This site poses a problem of mixed chemistry. The target, a RelE/ParE family toxin of a type II toxin-antitoxin system from an unclassified Rhizobium, presents strands on which hydrophobic and charged side chains lie close together, flanked by helices and loops. A nanobody (VHH) has to cover the greasy patches without leaving charges or backbone groups buried and unpaired.

Target sequence: MKVVLTLKAASDLRAINDYISLTDPNAALSIVRRLRASMRALGDMPERFSVLPGYEETGLRRRVEGNHLIIYEISLGRVYIVHVVHGASDLEALLRGRGREQPSDGG

Starting nanobody: QVQLVESGGALVQPGGSLRLSCAASGFTVRDVLMRWYRQAPGKEREWVAGMIPGDDETSYEDSVKGRFTISRDDARNTVYLQMNSLKPEDTAVYYCNVLEYPLYWGQGTQVTVSS

A model of the two together, with the target as the first chain:
């Protein structure tokens, strides 16, 4: 199944890279590489990761990669990567288009 | 903050046409996947149409294909749904929605197709 990285998710990856690079550029590179690999792998059997708890009606699913969540939707025969966020992010605010995605609940 | 304001809904006769508007703020419509949903009384909200950012590739639910067209005006930051050959089963409240901000819902705009 084709995996599509939305512009928002691409922006999320850049933000993750930029934030971590302030202290450790090599860690940033490693984390972004792992996230990209996990996203590409969603093209295979994307239904086996859980629906996003508390948001089941949205059709959103999550895949955990390290301390980050890859939030995606299976639609129109494709996997859309919608967000990539730190696990402590305020998902309600993020999914409603309010406030900053990272780090939303305490930095 | 994301805001979406739907407008253009009306009472029309079967076979008629309408154009709905979705004025967006807090983001650039060109950069996101904009989509239309509708909800008839007593039914679940259903997807109608979507527009993929960048190349403006569009997709439609089978029952509206060939009759409805989604389009975008980047200068006005607005998305449209042109609805032609309207049928009574198209009666619903129409909402625009953003894939990236899926929990945001505006008030919607009522379309009623009746003689």

Residues are numbered sequentially along each chain, not by an antibody scheme. All structures and binding outcomes here come from computation, and none has been measured. Mutations are always in the binder, and the starting design is the first running best.

## Mutant 1: Ile52Leu/Glu100Asp

Ile52 in CDR2 grazes target Arg78 and Tyr80. Glu100 in CDR3 rests on target Val82 and hydrogen-bonds through its backbone to His83. The mutant scores below the running best and is dropped. It has no reliable placement on the target. The shorter Asp may cover Val82 less well, though Leu52 could also be responsible.

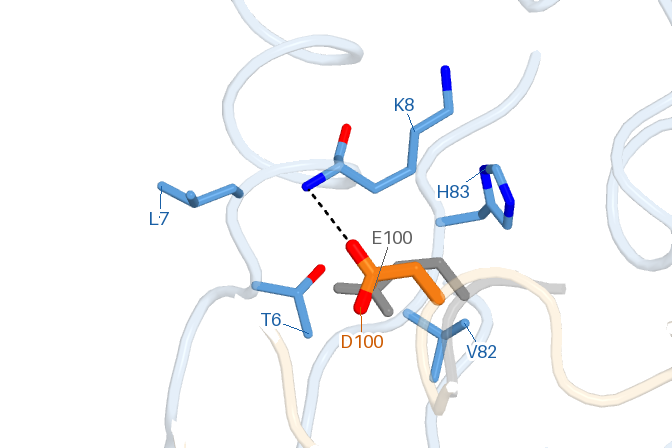
Glu100Asp near target Lys8, Val82 and His83, with the old side chain gray, the new one orange and the target blue. Throughout, dashed lines are the polar contacts of just the one model drawn; the text follows the consensus of the predictions, so the two can differ.

## Mutant 2: Asp31Phe/Glu57Gln/Tyr101Leu

Asp31 in CDR1 touches target Leu7, Glu57 in CDR2 forms a salt bridge with target Arg78, and Tyr101 in CDR3 lies on target Gly97. The combination is predicted to be severely damaging, and the binding geometry becomes uncertain. Neutral Gln cannot keep the salt bridge, and Leu lacks a flat ring to lay against glycine; either loss may matter.

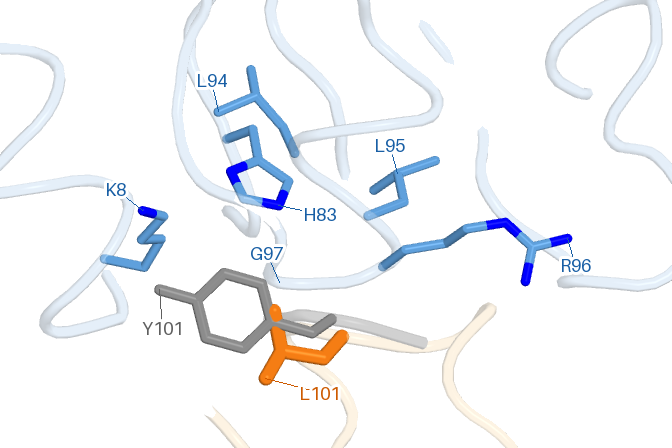
Tyr101Leu beside target Leu95, Arg96 and Gly97.

## Mutant 3: Leu33Ile/Tyr101Phe

Leu33 in CDR1 leans against target Tyr80, while Tyr101 covers target Gly97. The pair is predicted to be neutral, so the running best stands. Ile33 and Phe101 keep the same partners, which suggests that the hydroxyl at 101 is dispensable.

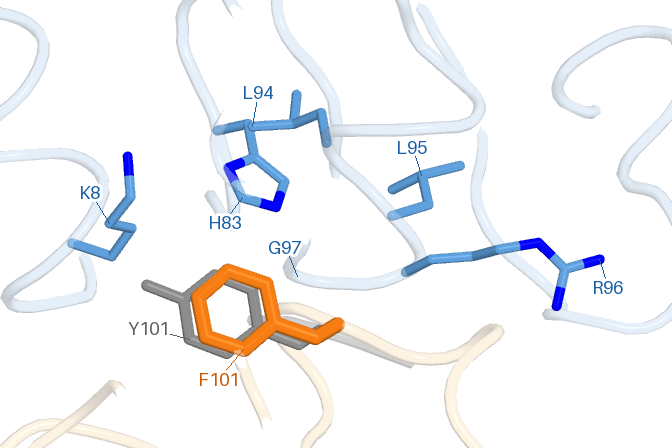
Tyr101Phe with target Leu94, Leu95 and Gly97.

## Mutant 4: Tyr101Leu/Leu103Asn

Tyr101 contacts target Gly97. Leu103 in CDR3 nestles among target Tyr55, Thr58, Leu95 and Arg96, with its backbone hydrogen-bonded to the last two. This mutant is expected to reduce affinity sharply, and no dependable complex emerges. Asn would put a polar amide in a largely nonpolar niche, although the lost ring at 101 confounds that reading.

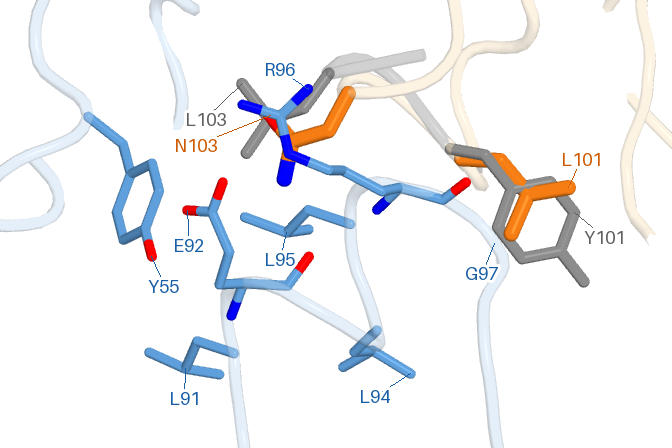
Leu103Asn and Tyr101Leu, overlaid on the earlier design's pose, near target Tyr55, Leu95 and Gly97.

## Mutant 5: Leu99Met/Leu103Tyr

Leu99 in CDR3 spans target Glu73, Tyr80 and Val82 on the strands, and Leu103 fills the niche by target Tyr55 and Leu95. The mutant scores far below the running best, with its position on the target unresolved. Tyr may be too bulky for the niche, and flexible Met may fit the strands less snugly.

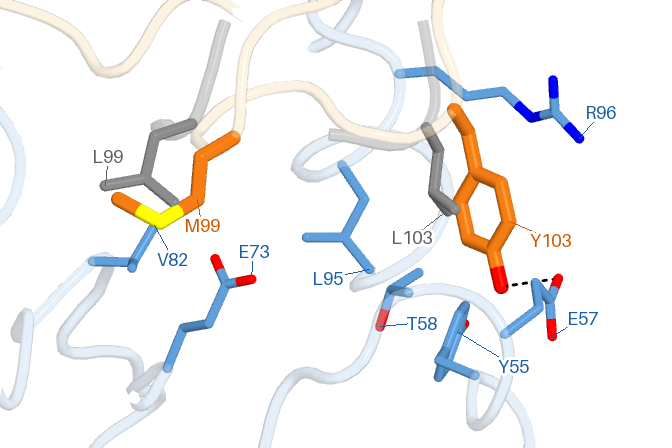
Leu103Tyr and Leu99Met among target Tyr55, Glu73, Val82 and Leu95.

## Mutant 6: Arg35Leu/Tyr104Arg

Arg35 in CDR1 pairs with target Glu73, and Tyr104 in CDR3 lies against target Arg96. Replacing both is predicted to destabilize the complex greatly. No trustworthy arrangement is found, but electrostatics offers a plausible reason: Glu73 loses its countercharge, while Arg104 would bring a positive charge up to Arg96.

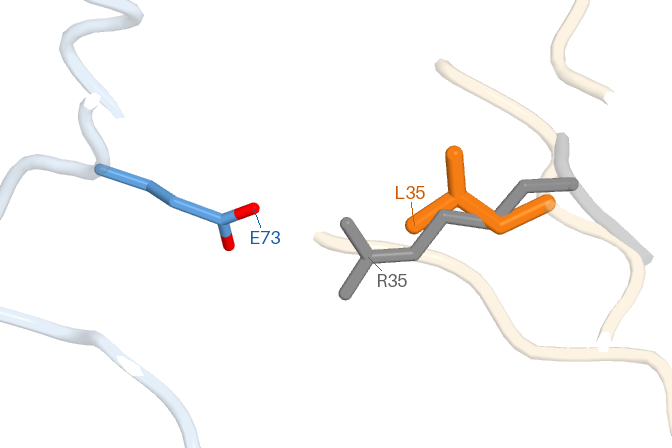
Arg35Leu facing target Glu73, overlaid on the earlier design's pose.

## Mutant 7: Asp31Gly/Leu103Asp

Asp31 meets target Leu7, and Leu103 sits between target Tyr55, Thr58, Leu95 and Arg96. The prediction is strongly deleterious, leaving the docking in doubt. Burying a carboxylate in place of leucine is probably costly, and Gly31 may also loosen CDR1.

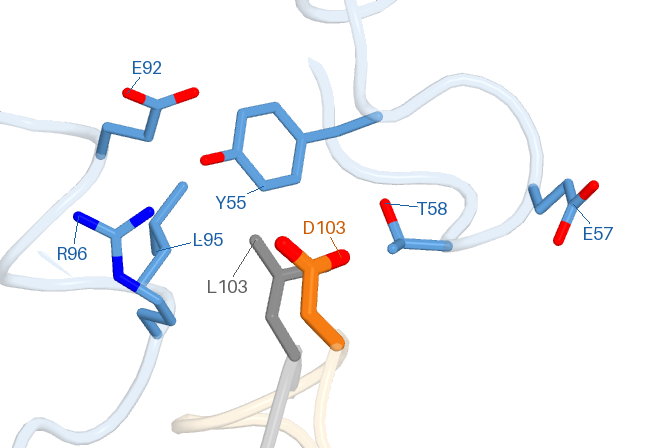
Leu103Asp with target Tyr55, Thr58, Leu95 and Arg96.

## Mutant 8: Leu103Ile/Tyr104Gln

These CDR3 neighbors both touch target Arg96, and Leu103 also bonds to the backbone of target Leu95. A large drop in affinity is expected, and the mutant finds no convincing binding mode. Ile stays hydrophobic but branches nearer the backbone, so shape may matter here. Losing the ring at 104 is an equally possible cause.

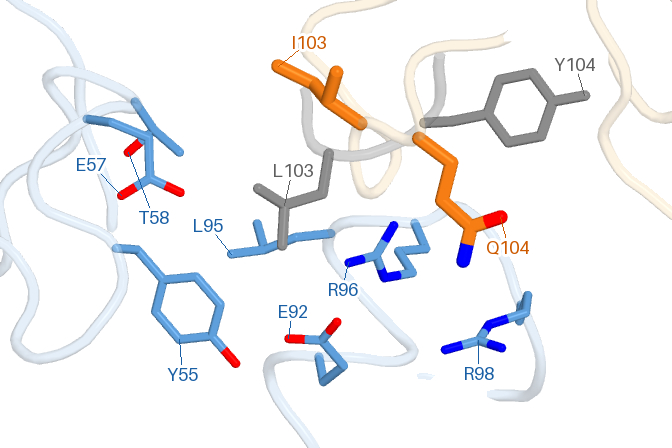
Leu103Ile and Tyr104Gln, overlaid on the earlier design's pose, by target Tyr55, Leu95 and Arg96.

## Mutant 9: Leu33Tyr/Pro102Ser

Leu33 contacts target Tyr80, and Pro102 in CDR3 rests against target Leu95. The mutant is predicted to be advantageous and becomes the running best. Tyr33 hydrogen-bonds to target Ser75, Ser102 makes a backbone-to-backbone hydrogen bond with Leu95, and binder Leu103 now also reaches target Glu92. Serine has the backbone NH that proline lacks, which likely permits its new bond. Either mutation could account for the gain.

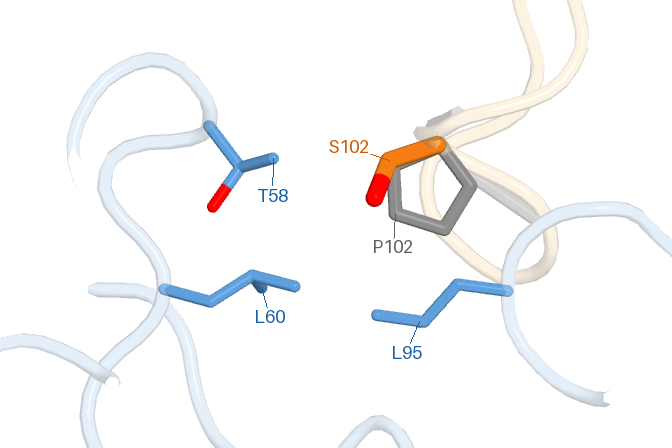
Pro102Ser near target Thr58, Leu60 and Leu95.

## Mutant 10: Glu57Asp/Glu100Gln/Leu103Glu

Glu57 pairs with target Arg78. Glu100 now touches target Thr6, Lys8 and Val82 and bonds to His83, while Leu103 occupies its niche beside target Glu92. The triple mutant is predicted to be highly damaging and cannot be placed with confidence. Glu103 could be repelled by Glu92, Asp57 may fall short of Arg78, and Gln100 gives up a charge near Lys8.

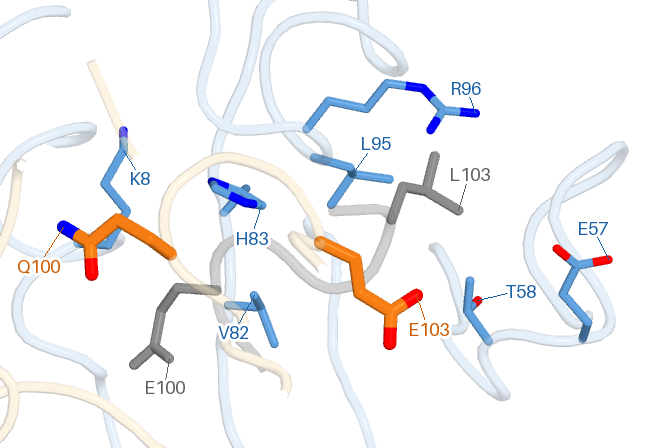
Leu103Glu and Glu100Gln, overlaid on the earlier design's pose, near target Lys8, Val82 and Leu95.

## Mutant 11: Tyr101Val/Leu103Tyr

Tyr101 lies over target Gly97, and Leu103 holds the adjoining Leu95 and Arg96 of the target. This mutant scores far below the running best, and its orientation is unsettled. Shrinking one side chain while enlarging the other may spoil the fit of CDR3 along this stretch.

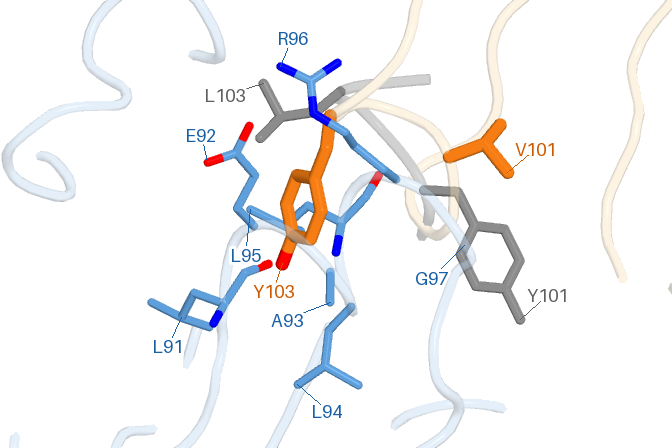
Leu103Tyr and Tyr101Val, overlaid on the earlier design's pose, along target Leu95, Arg96 and Gly97.

## Mutant 12: Gly26Asn/Tyr33His/Tyr101Phe

Gly26 in CDR1 has no persistent partner, Tyr33 bonds to target Ser75, and Tyr101 touches target Gly97. Together the mutations are expected to enhance affinity, and all are carried forward. Asn26 likewise makes no lasting contact, Phe101 stays on Gly97, and His33 trades the Ser75 bond for contact with target Thr6 and Tyr80. The smaller ring may sit better there, but its effect is not isolated.

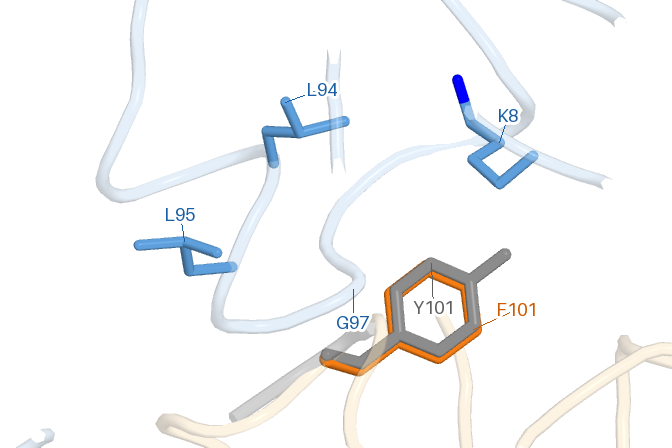
Tyr101Phe next to target Lys8, Leu95 and Gly97.

## Mutant 13: Leu103Tyr/Tyr104Trp

Leu103 is lodged by target Tyr55 and Leu95, and Tyr104 flanks target Arg96. Enlarging both is predicted to destabilize the complex severely. No credible geometry results; crowding may push CDR3 away from its backbone hydrogen bonds.

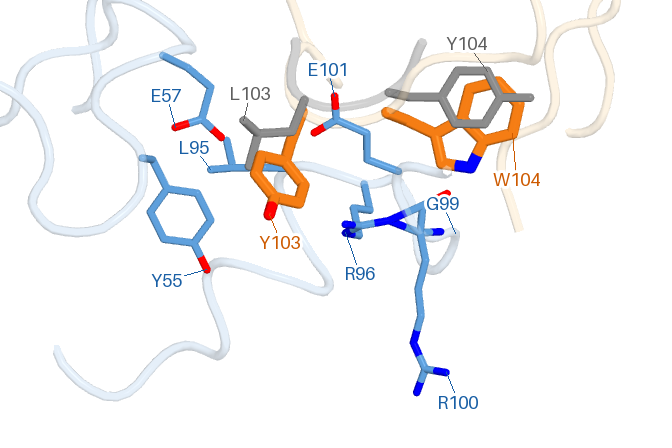
Leu103Tyr and Tyr104Trp around target Tyr55, Leu95 and Arg96.

## Mutant 14: Asp31Leu/Leu103Arg

Asp31 abuts target Leu7, while Leu103 contacts target Tyr55, Thr58, Leu95 and Arg96. The pair is predicted to be strongly deleterious, with no well-defined interface. Leu31 seems a reasonable match for Leu7, so suspicion falls on the long, charged Arg103 next to target Arg96.

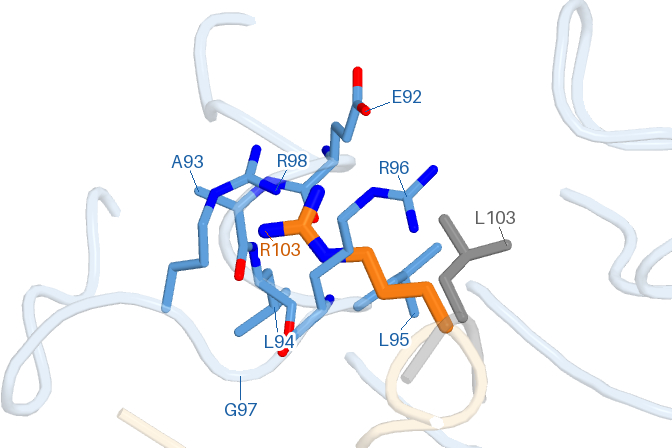
Leu103Arg, overlaid on the earlier design's pose, beside target Glu92, Leu95 and Arg96.

## Mutant 15: Ser102Asn/Tyr104Trp

Ser102 bonds to the backbone of target Leu95, and Tyr104 rests on target Arg96. The mutant scores far below the running best. Asn102 keeps the backbone bond and adds contact with target Thr58, whereas Trp104 only brushes Leu95 and Arg96. Poorer seating of the larger ring is a plausible cause, though Asn102 cannot be excluded.

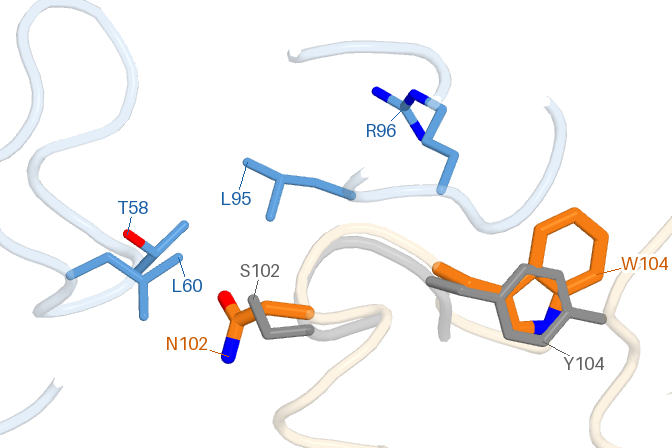
Ser102Asn and Tyr104Trp with target Thr58, Leu95 and Arg96.

## Mutant 16: Asp31Leu/Ser59Gln

Asp31 touches target Leu7, and Ser59 in CDR2 touches target Leu76. This pair is predicted to be beneficial and becomes the running best. Gln59 stays on Leu76, while Leu31 keeps Leu7 and adds Pro103 and Ser104 in the target's C-terminal tail. Binder Val2 also meets target Gln102, binder Thr28 forms a backbone hydrogen bond with Pro103, and binder Arg30 gains a salt bridge to target Asp105.

A nonpolar residue at 31 may help gather the tail against CDR1, although Gln59 could contribute to the gain. The result also points further toward Arg103 as the liability in mutant 14.

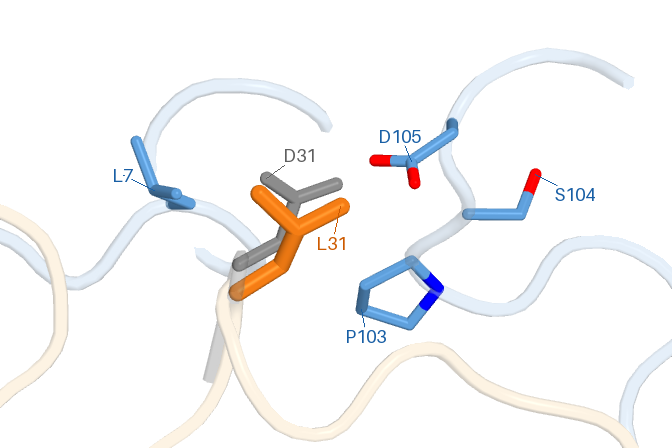
Asp31Leu among target Leu7, Pro103, Ser104 and Asp105.

## Mutant 17: Arg30Asp/Leu103Tyr

Arg30 in CDR1 pairs with target Asp105, and Leu103 remains in the niche by target Tyr55. The mutations are expected to reduce affinity greatly, and the placement becomes unreliable. Asp30 would face a like charge, and Tyr103 may again be too large.

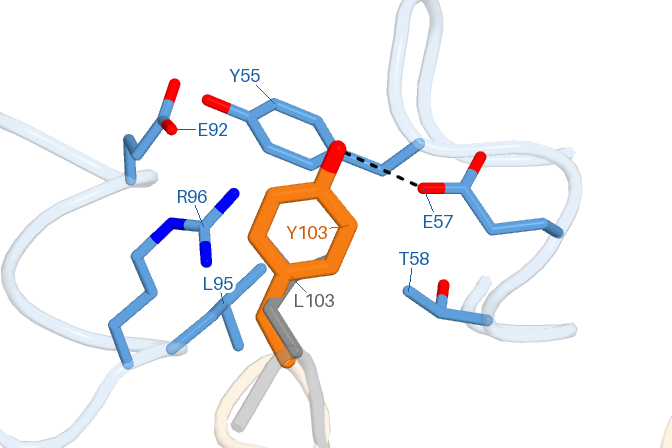
Leu103Tyr near target Tyr55, Thr58, Leu95 and Arg96.

## Mutant 18: Ile52Val/Phe101Tyr

Ile52 skims target Arg78 and Tyr80, and Phe101 contacts target Gly97, Gln102 and Pro103. The pair is predicted to be tolerated, without a gain, and is not kept. Val52 just reaches Tyr80, and Tyr101 retains only Gly97. Binder Val2, Thr28 and Arg30 lose their new tail contacts. The unchanged outcome suggests that these contribute little, so they may not explain the gain in mutant 16.

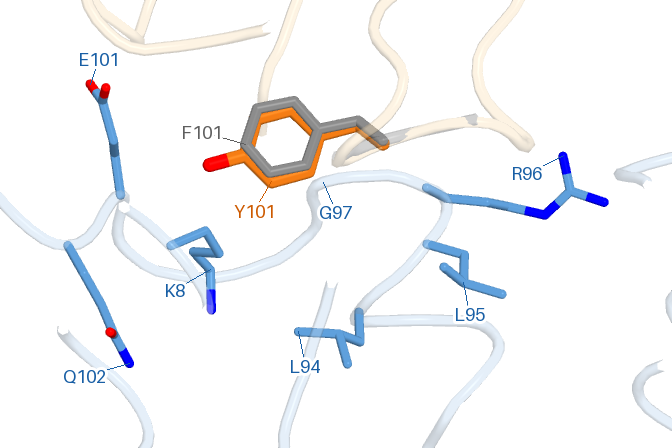
Phe101Tyr beside target Gly97, Glu101 and Gln102.

## The final design

The best design overall is mutant 16, which differs from the start by Gly26Asn/Asp31Leu/Leu33His/Ser59Gln/Tyr101Phe/Pro102Ser. It scores far above the starting nanobody, and its interface is predicted with confidence.

Final sequence: QVQLVESGGALVQPGGSLRLSCAASNFTVRLVHMRWYRQAPGKEREWVAGMIPGDDETQYEDSVKGRFTISRDDARNTVYLQMNSLKPEDTAVYYCNVLEFSLYWGQGTQVTVSS

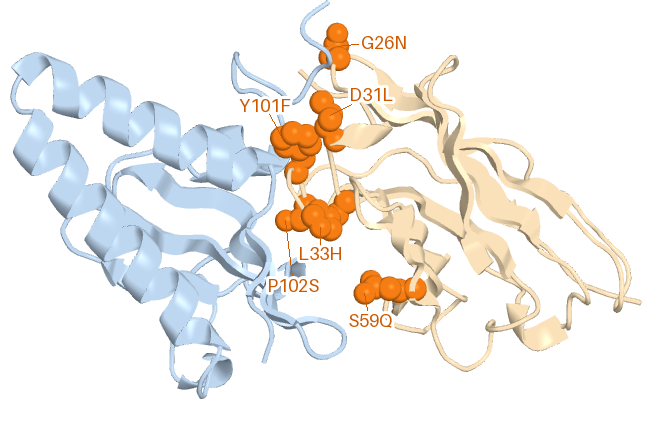
The whole final complex, with the target pale blue, the binder pale orange and side chains that differ from the start as orange spheres.

## What this target wants

The predictions favor a CDR3 that follows target Leu95 to Gly97, with an aromatic ring at binder position 101, a free backbone NH at 102 as in Ser, Leu at 103 and Tyr at 104. Leu103 has the strongest support. Every mutant carrying Asn, Asp, Glu, Arg, Ile or Tyr there scores far lower, though each also has another mutation.

On the strands, the favored design keeps binder Leu99 and Glu100 over target Val82, His33 against target Tyr80, and the salt bridges from binder Arg35 to target Glu73 and binder Glu57 to target Arg78. At the edges, it places Leu31 by target Leu7 and Gln59 by target Leu76. Contacts with the target's tail appear less essential.

The predictions argue against charge or extra bulk at binder position 103, aliphatic residues at 101, replacing Tyr104 and disturbing the salt bridges on the strands. Because the mutations always come in groups, each of these preferences remains an inference.